# Refining a two-helix minibinder against an HTH cro/C1-type protein

The surface that the binder covered was largely helical, with exposed hydrophobic side chains bordered by charged and polar ones. It belonged to an HTH cro/C1-type domain-containing protein from Rhodospirillales, and the sequence used may be only one domain of that protein.

Target sequence: MTNINFNNVINRLKAAGKIKSEADMGNLLGKGPSYVSSRKSKNRPPSLDALTHLAFNLEQDIQEFQDEAREGLASVEEWESASILWELQNEVFAVIRETVQRDRPEVFDRHPELKRMTSWIKD

Starting binder, 71 residues: MSKEKRKLMREILDAQRELTKAEGKLFFNFANMDKKDGDDENDEEISKTIKKILKLADEVEEKEKELKKLD

Backbone model:
């Protein structure tokens, strides 16, 4: 399980060709262009809402890749880029689950089956 | 790659996509919106969603085992 670090996420998104700058990252988080620098200056991680926007914004690119892969059209570079985005999306959703488990444990008492939702997020 | 293996890989990818989206949306709702007082209808819908997610997870696991047999 990986903690979300702004610089790590930015570097991975740049490597995948999804963004060019920190300002672009702010847009993917559903925020403004100064969001990243502001959170970093306060030594704060991205909010859960921002992480959720990121995860859902990545989904469109992943779906387009999967469509291309089904038709045999995906290049090696596209496979590498999609792998980065898919891994990052899974890590974001893992952080969201951990946050609920930590801050809202009563939800797991009411719905104990939620404890079984770890099979998708695998190391 | 055989036709059977290619079809199975597509089914796994499709199911994984639906699972990721459903799980993420569910936990997002718990983290941000489900702090309002729960009612019986909300809990029932949540339970149905959880069961659907777990069924998808079981389907993915079964298909992944089947895929390994084709190697």
């Amino acid at each position: 399980m990986t903690n979300i670090n702004f610089n790590n996420v930015i570097n991975r998104l740049k490597a995948a060709g999804k963004i060019k700058s920190e300002a672009d990252m702010g847009n993917l988080l559903g925020k403004g262009p100064s969001y990243v620098s502001s959170r970093k200056s306060k030594n704060r991680p991205p909010s859960l809402d921002a992480l959720t926007h990121l995860a859902f914004n990545l989904e469109q690119d992943i779906q387009e890749f999967q469509d291309e892969a089904r038709e045999g059209l995906a290049s090696v570079e596209e496979w590498e880029s999609a792998s980065i985005l898919w891994e990052l999306q899974n890590e974001v959703f893992a952080v969201i689950r951990e946050t609920v488990q930590r801050d809202r444990p009563e939800v797991f008492d009411r719905h104990p089956e939620l404890k079984r939702m770890t099979s998708w997020i695998k190391d | 790659m055989s036709k059977e293996k290619r079809k199975l890989m597509r089914e796994i990818l499709d199911a994984q996509r639906e699972l990721t989206k459903a799980e993420g949306k569910l936990f997002f709702n718990f983290a941000n919106m489900d702090k309002k007082d729960g009612d019986d209808e909300n809990d029932e819908e949540i339970s149905k969603t959880i069961k659907k997610i777990l069924k998808l997870a079981d389907e993915v696991e079964e298909k992944e085992k089947e895929l390994k047999k084709l190697d």

At the start, binder helix 1 ran from the target's R70, past F93, to V100 and R104, while helix 2 lay against the target's H111, E113, L114 and M117. All structures here were modeled, so every effect on binding is a prediction, not a measurement. Each variant carried one binder mutation and was compared with the parent, the best design up to that point.

## The middle and C-terminal end of helix 1

The G24A variant was scored against the parent, and its predicted binding was worse. Binder G24 had only grazed the target's F93, and with alanine the complex could not be modeled reliably. Alanine usually suits a helix better than glycine, and that faint contact did not explain the loss.

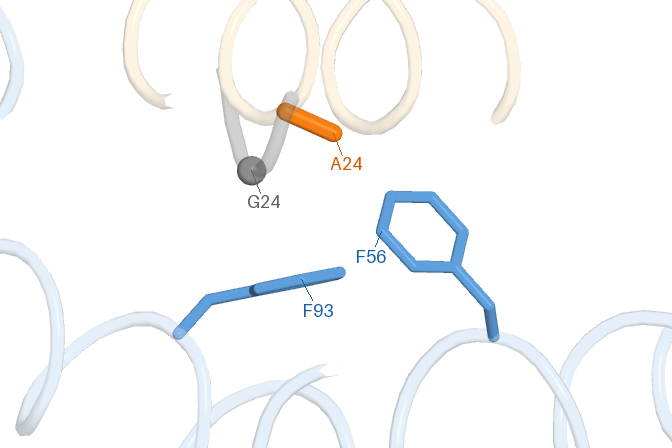
G24A near the target's F56 and F93, with the old residue in gray, the new one in orange and target residues in blue. Throughout, dashed lines are the polar contacts of just the one model drawn; the text goes by what most predictions agree on, which may be fewer bonds.

When T20A was assessed, the variant was predicted to bind less strongly than the parent. Threonine had rested against the target's Q89 and F93, whereas the alanine variant had no dependable placement. Threonine offers both a methyl group and a hydroxyl, so it may have suited this partly polar, partly aromatic patch better.

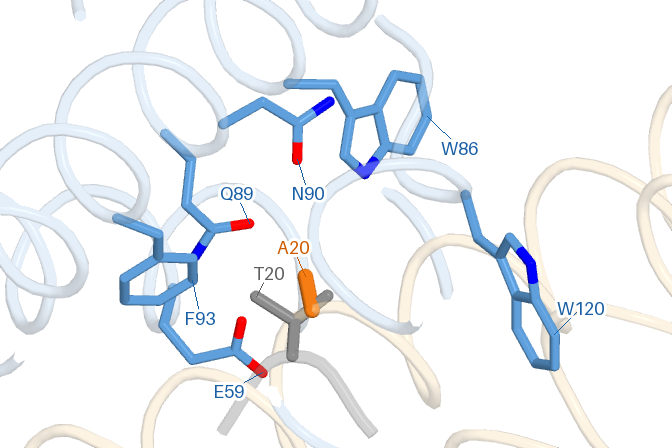
T20A among the target's E59, W86, Q89 and F93.

K25M gave a binder likely on par with the parent. Neither lysine nor methionine kept a steady contact with the target, which probably explained the indifference. Elsewhere, binder K21 gained a salt bridge to the target's E59, and binder M33 a backbone hydrogen bond with the target's R104, without a net benefit.

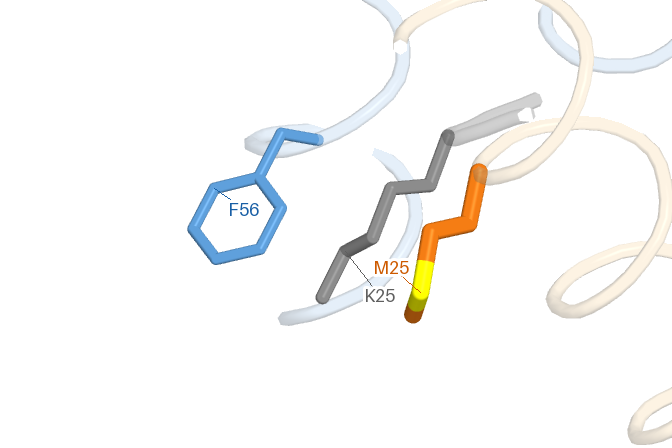
K25M and the target's F56.

K35I left predicted binding essentially where it was. The lysine had leaned on the target's R104, while the isoleucine made a backbone hydrogen bond with it. Such a bond needs no particular side chain, and this position appeared tolerant. The starting design remained the parent.

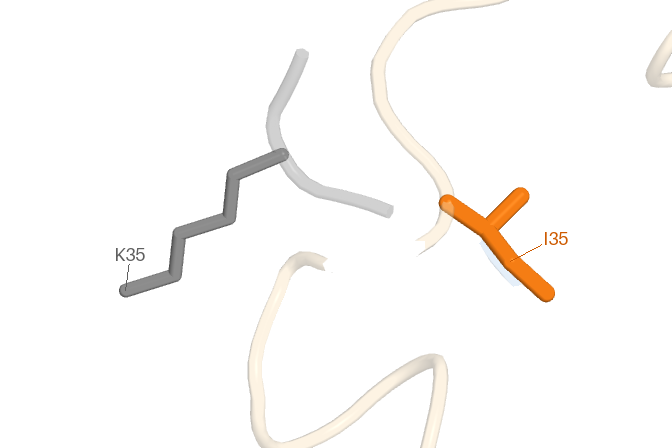
K35I, with no target residue close enough to be drawn.

Scored against the parent, A31L was predicted to bind far worse. The alanine's methyl group had met the target's L48, but the leucine variant found no well-defined pose. A plausible reading is that helix 1 passed too close to the target here to accommodate a branched side chain.

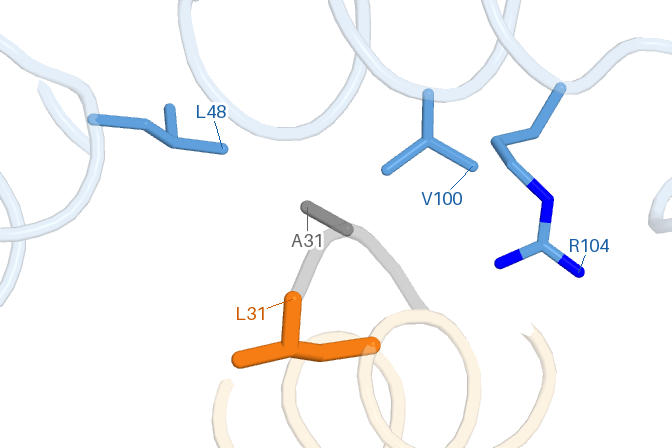
A31L laid onto the parent's pose, near the target's L48, V100 and R104.

The R17K variant was expected to bind the target less strongly than the parent. Arginine had lain against the target's Q66, and with lysine the binder's placement became uncertain. Since both are positive, charge alone seemed insufficient; arginine's longer reach and flat guanidinium group may have mattered on this polar stretch.

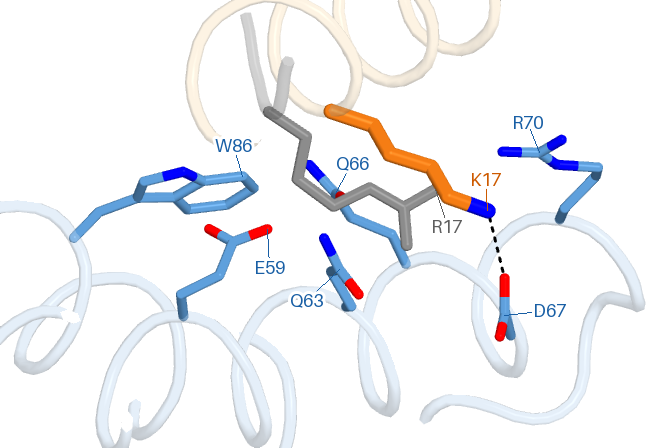
R17K near the target's E59, Q63, Q66 and D67.

E23L made for a likely poorer binder than the parent. Glutamate had touched the target's M117, and the leucine variant could not be positioned with confidence. Leucine might seem the natural partner for methionine, but the site may have needed a polar tip or a side chain that branches farther from the backbone.

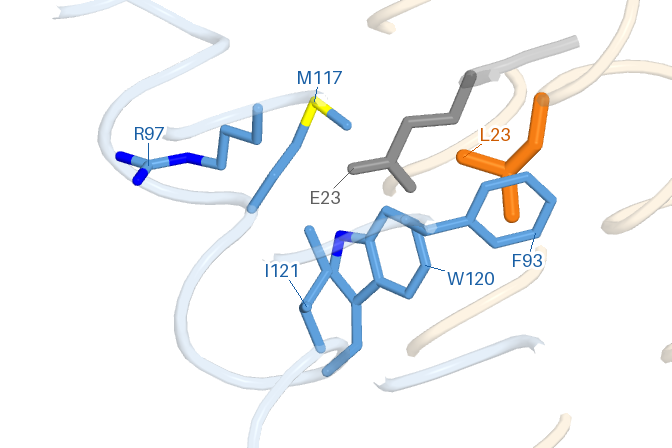
E23L among the target's F93, R97, M117 and W120.

L26R pushed predicted binding sharply downward. Leucine had made a hydrophobic contact with the target's M117, and no reliable complex emerged with arginine. Placing a charge against that nonpolar surface probably cost hydration and offered little in return. None of the mutations so far was carried forward.

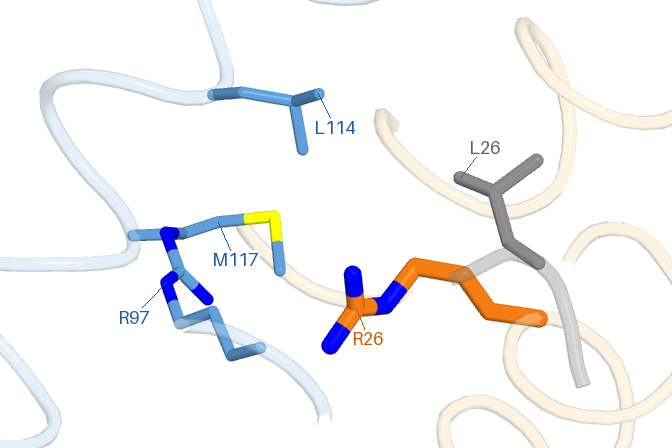
L26R beside the target's R97, L114 and M117.

## The helix 1 phenylalanines and nearby polar positions

The F27A variant was scored against the parent, and its predicted binding was better. The phenylalanine had contacted the target's R97, V100, F108, L114 and M117. With alanine the binder shifted, and position 27 instead touched the target's I96 and made a backbone hydrogen bond with its T52.

Binder L13 now reached the target's A69, binder E23 met the target's F93, and binder R17 formed a salt bridge with the target's D67. In exchange, binder T20, K21 and F28 lost their contacts with the target's F93, E59 and T52, respectively. The ring may have propped the helix in a less favorable position, a reminder that a well-surrounded side chain is not necessarily a helpful one. F27A became the parent.

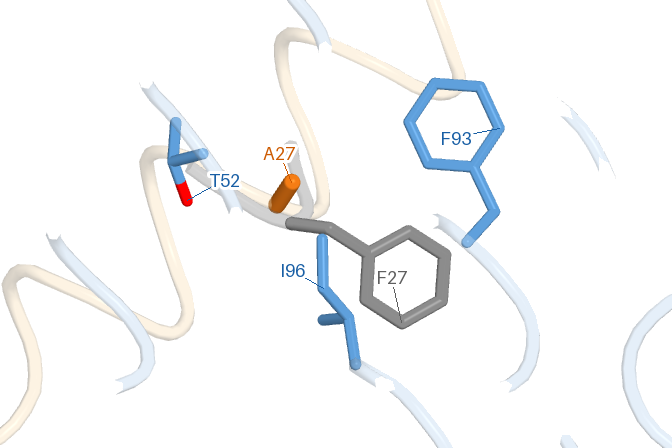
F27A with the target's T52, F93 and I96, the old binder laid onto the new pose.

Q16R was predicted to bind as strongly as the new parent. Both glutamine and arginine lay against the target's W86. Arginine can interact favorably with an aromatic ring, but here it apparently just replaced an equivalent contact, and Q16 was retained.

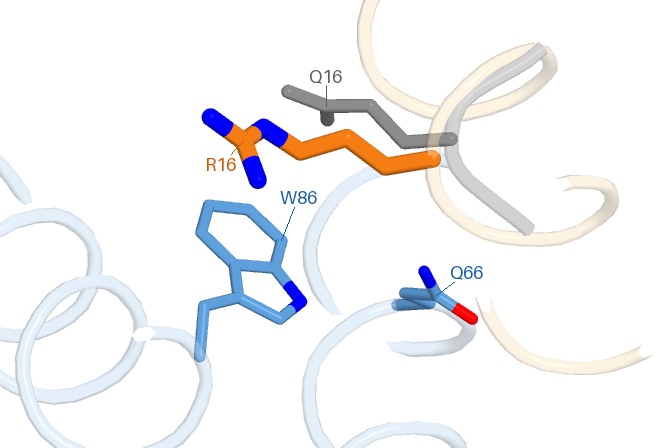
Q16R near the target's Q66 and W86.

F30M yielded what was likely a far poorer binder than the parent. The phenylalanine had nestled among the target's V100, L114 and W120, whereas the methionine variant had no trustworthy pose. Methionine is also hydrophobic, but its slim, flexible chain probably could not fill the space as a rigid ring did.

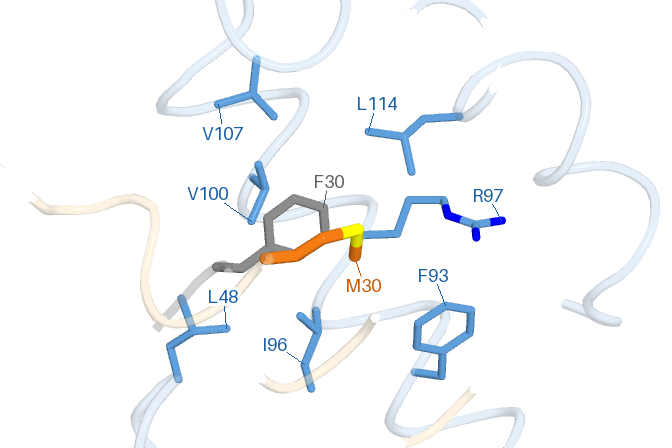
F30M among the target's L48, I96, V100 and L114.

E23Q moved predicted binding neither up nor down. Glutamine kept the contact with the target's F93 that glutamate had made and added a hydrogen bond to its N90. Binder L19 and I53 gained the target's W86 and W120, respectively, while binder A31 lost the target's L48. Together with E23L, tested in the earlier parent, this suggested that polarity or shape mattered more than negative charge. E23 stayed.

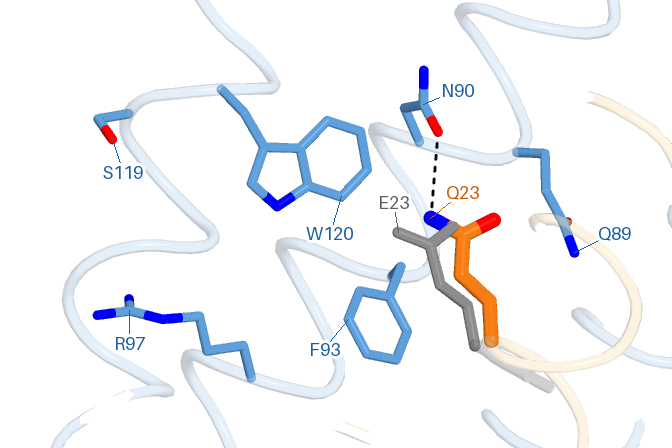
E23Q near the target's N90, F93, S119 and W120.

Compared with the parent, F30Y was predicted to bind far worse. Where phenylalanine had settled against the target's V100, L114 and W120, tyrosine left the binder's position unresolved. The added hydroxyl may have been crowded, or buried without a partner. As with methionine, a modest change seemed enough to spoil a close hydrophobic fit.

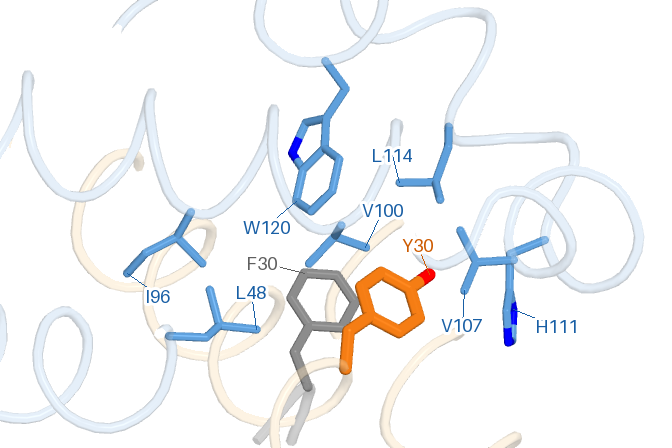
F30Y among the target's V100, V107, L114 and W120.

## The N-terminal end of helix 1

The R10F variant was predicted to bind more strongly than the parent. Arginine had lain against the target's R70, bringing like charges together. Phenylalanine kept that contact and also reached the target's A69 and W79, so the gain plausibly came from relieving repulsion and adding nonpolar contact.

The pose shifted again. Binder R6 gained a hydrogen bond to the backbone of the target's A69, binder I12 met the target's W86, and binder L13 moved from the target's A69 to its F65. Binder R17 lost its salt bridge with the target's D67, and binder L26 lost the target's M117. The new parent carried R10F+F27A.

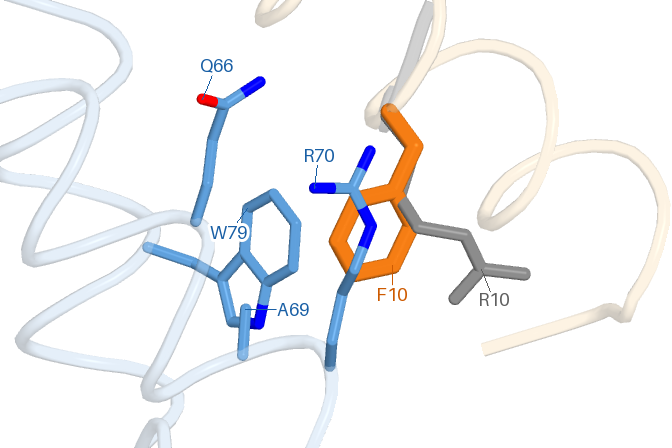
R10F with the target's A69, R70 and W79, the old binder laid onto the new pose.

## Helix 2

E61Q gave a binder likely on par with the parent. Glutamate had made no lasting contact, and glutamine merely brushed the target's W120. The charge at this peripheral position seemed unimportant, and the mutation was not kept.

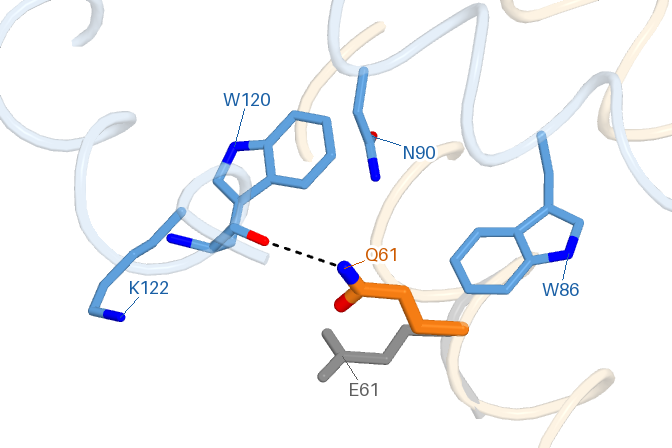
E61Q near the target's W86, N90, W120 and K122.

S47G pushed predicted binding downward. Serine had hydrogen-bonded to the target's E113, while glycine only skimmed its H111. Elsewhere, binder A27, M33 and D43 gained contacts with the target's T52, R104 and R110, but binder R6, I12 and R17 lost theirs with its A69, W86 and E59. Removing the hydroxyl probably hurt, and glycine may also have loosened the helix. S47 stayed.

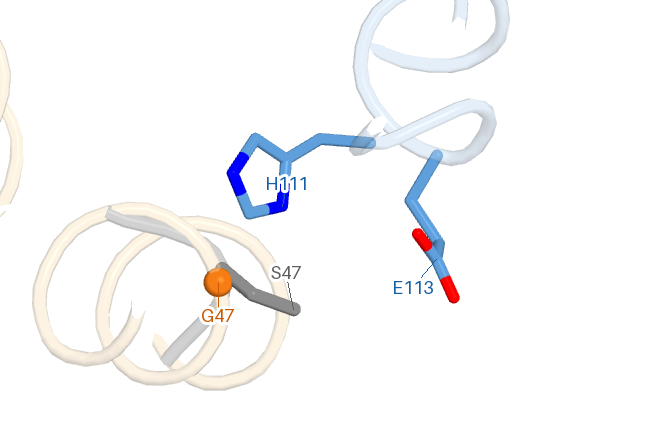
S47G beside the target's H111 and E113.

## Helix 1 opposite the target's F56 and F93

The G24L variant was scored against the parent, and its predicted binding was better. In this parent, glycine had only skirted the target's T52, A55 and F56. Leucine lay firmly against the target's A55, F56, E59 and F93, apparently filling a largely hydrophobic gap.

As the binder resettled, its R6 hydrogen-bonded to the backbone of the target's R70, its R17 met the target's Q66 and its T20 regained the target's F93. Binder F10, I12 and L13 lost the target's W79, W86 and F65, respectively. Why had alanine been unfavorable at the same position? It may have been too short to bridge the gap, or the earlier pose may have presented a different site; the parents differed, so these explanations could not be separated. G24L was kept.

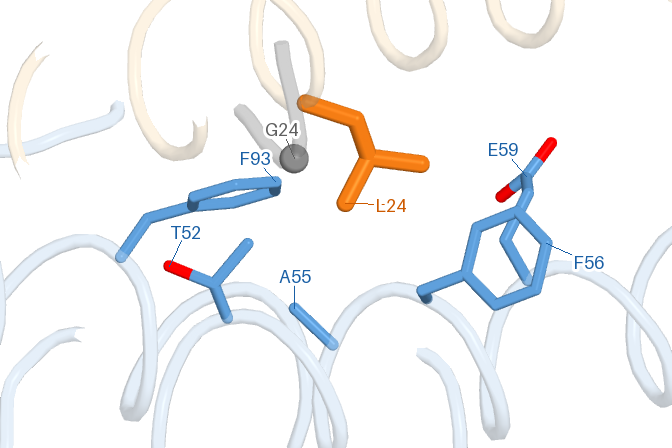
G24L among the target's A55, F56, E59 and F93.

## What this target wants from a binder

The best design carried R10F+G24L+F27A. It was predicted to bind far better than the start, with a confidently modeled interface.

Final binder: MSKEKRKLMFEILDAQRELTKAELKLAFNFANMDKKDGDDENDEEISKTIKKILKLADEVEEKEKELKKLD

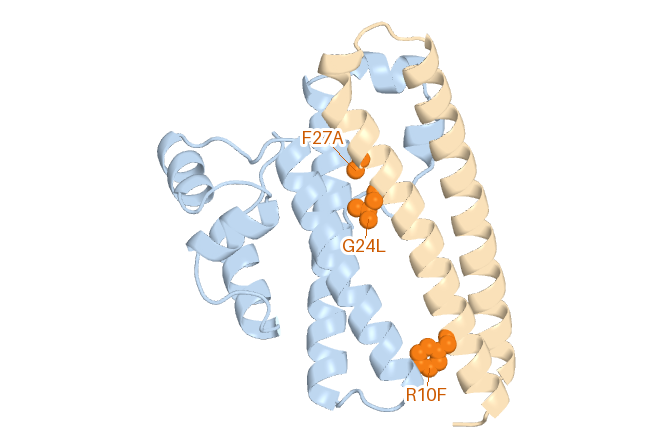
The final complex, with the target in pale blue, the binder in pale orange and the side chains changed by R10F+G24L+F27A as orange spheres.

The predictions favored a helix 1 with bulk in particular places: phenylalanine at binder position 30 against the target's V100, L114 and W120, leucine at 24 against its F56 and F93, leucine at 26 against its M117, and phenylalanine at 10 beside its A69 and R70. At binder positions 27 and 31, facing the target's T52 and L48, they favored alanine over the larger residue tried.

Polar residues completed the interface. The predictions preferred arginine at binder position 17, which ended up bonded to the target's E59 and Q66, along with threonine at 20, glutamate or glutamine at 23 and serine at 47. In the final model, binder D14, D34, D37 and D43 formed salt bridges with the target's R70, R104 and R110, and binder I46, I50, I53 and L54 covered the target's stretch from H111 to M117, although none of these binder residues was varied. Binder positions 16, 25, 35 and 61 tolerated the mutations tried.

The predictions argued against bulk at binder positions 27 and 31, arginine at 10 or 26, leucine at 23, and even conservative replacements for R17 or F30. They also favored judging each position in the current pose, since every retained mutation shifted the binder on the target.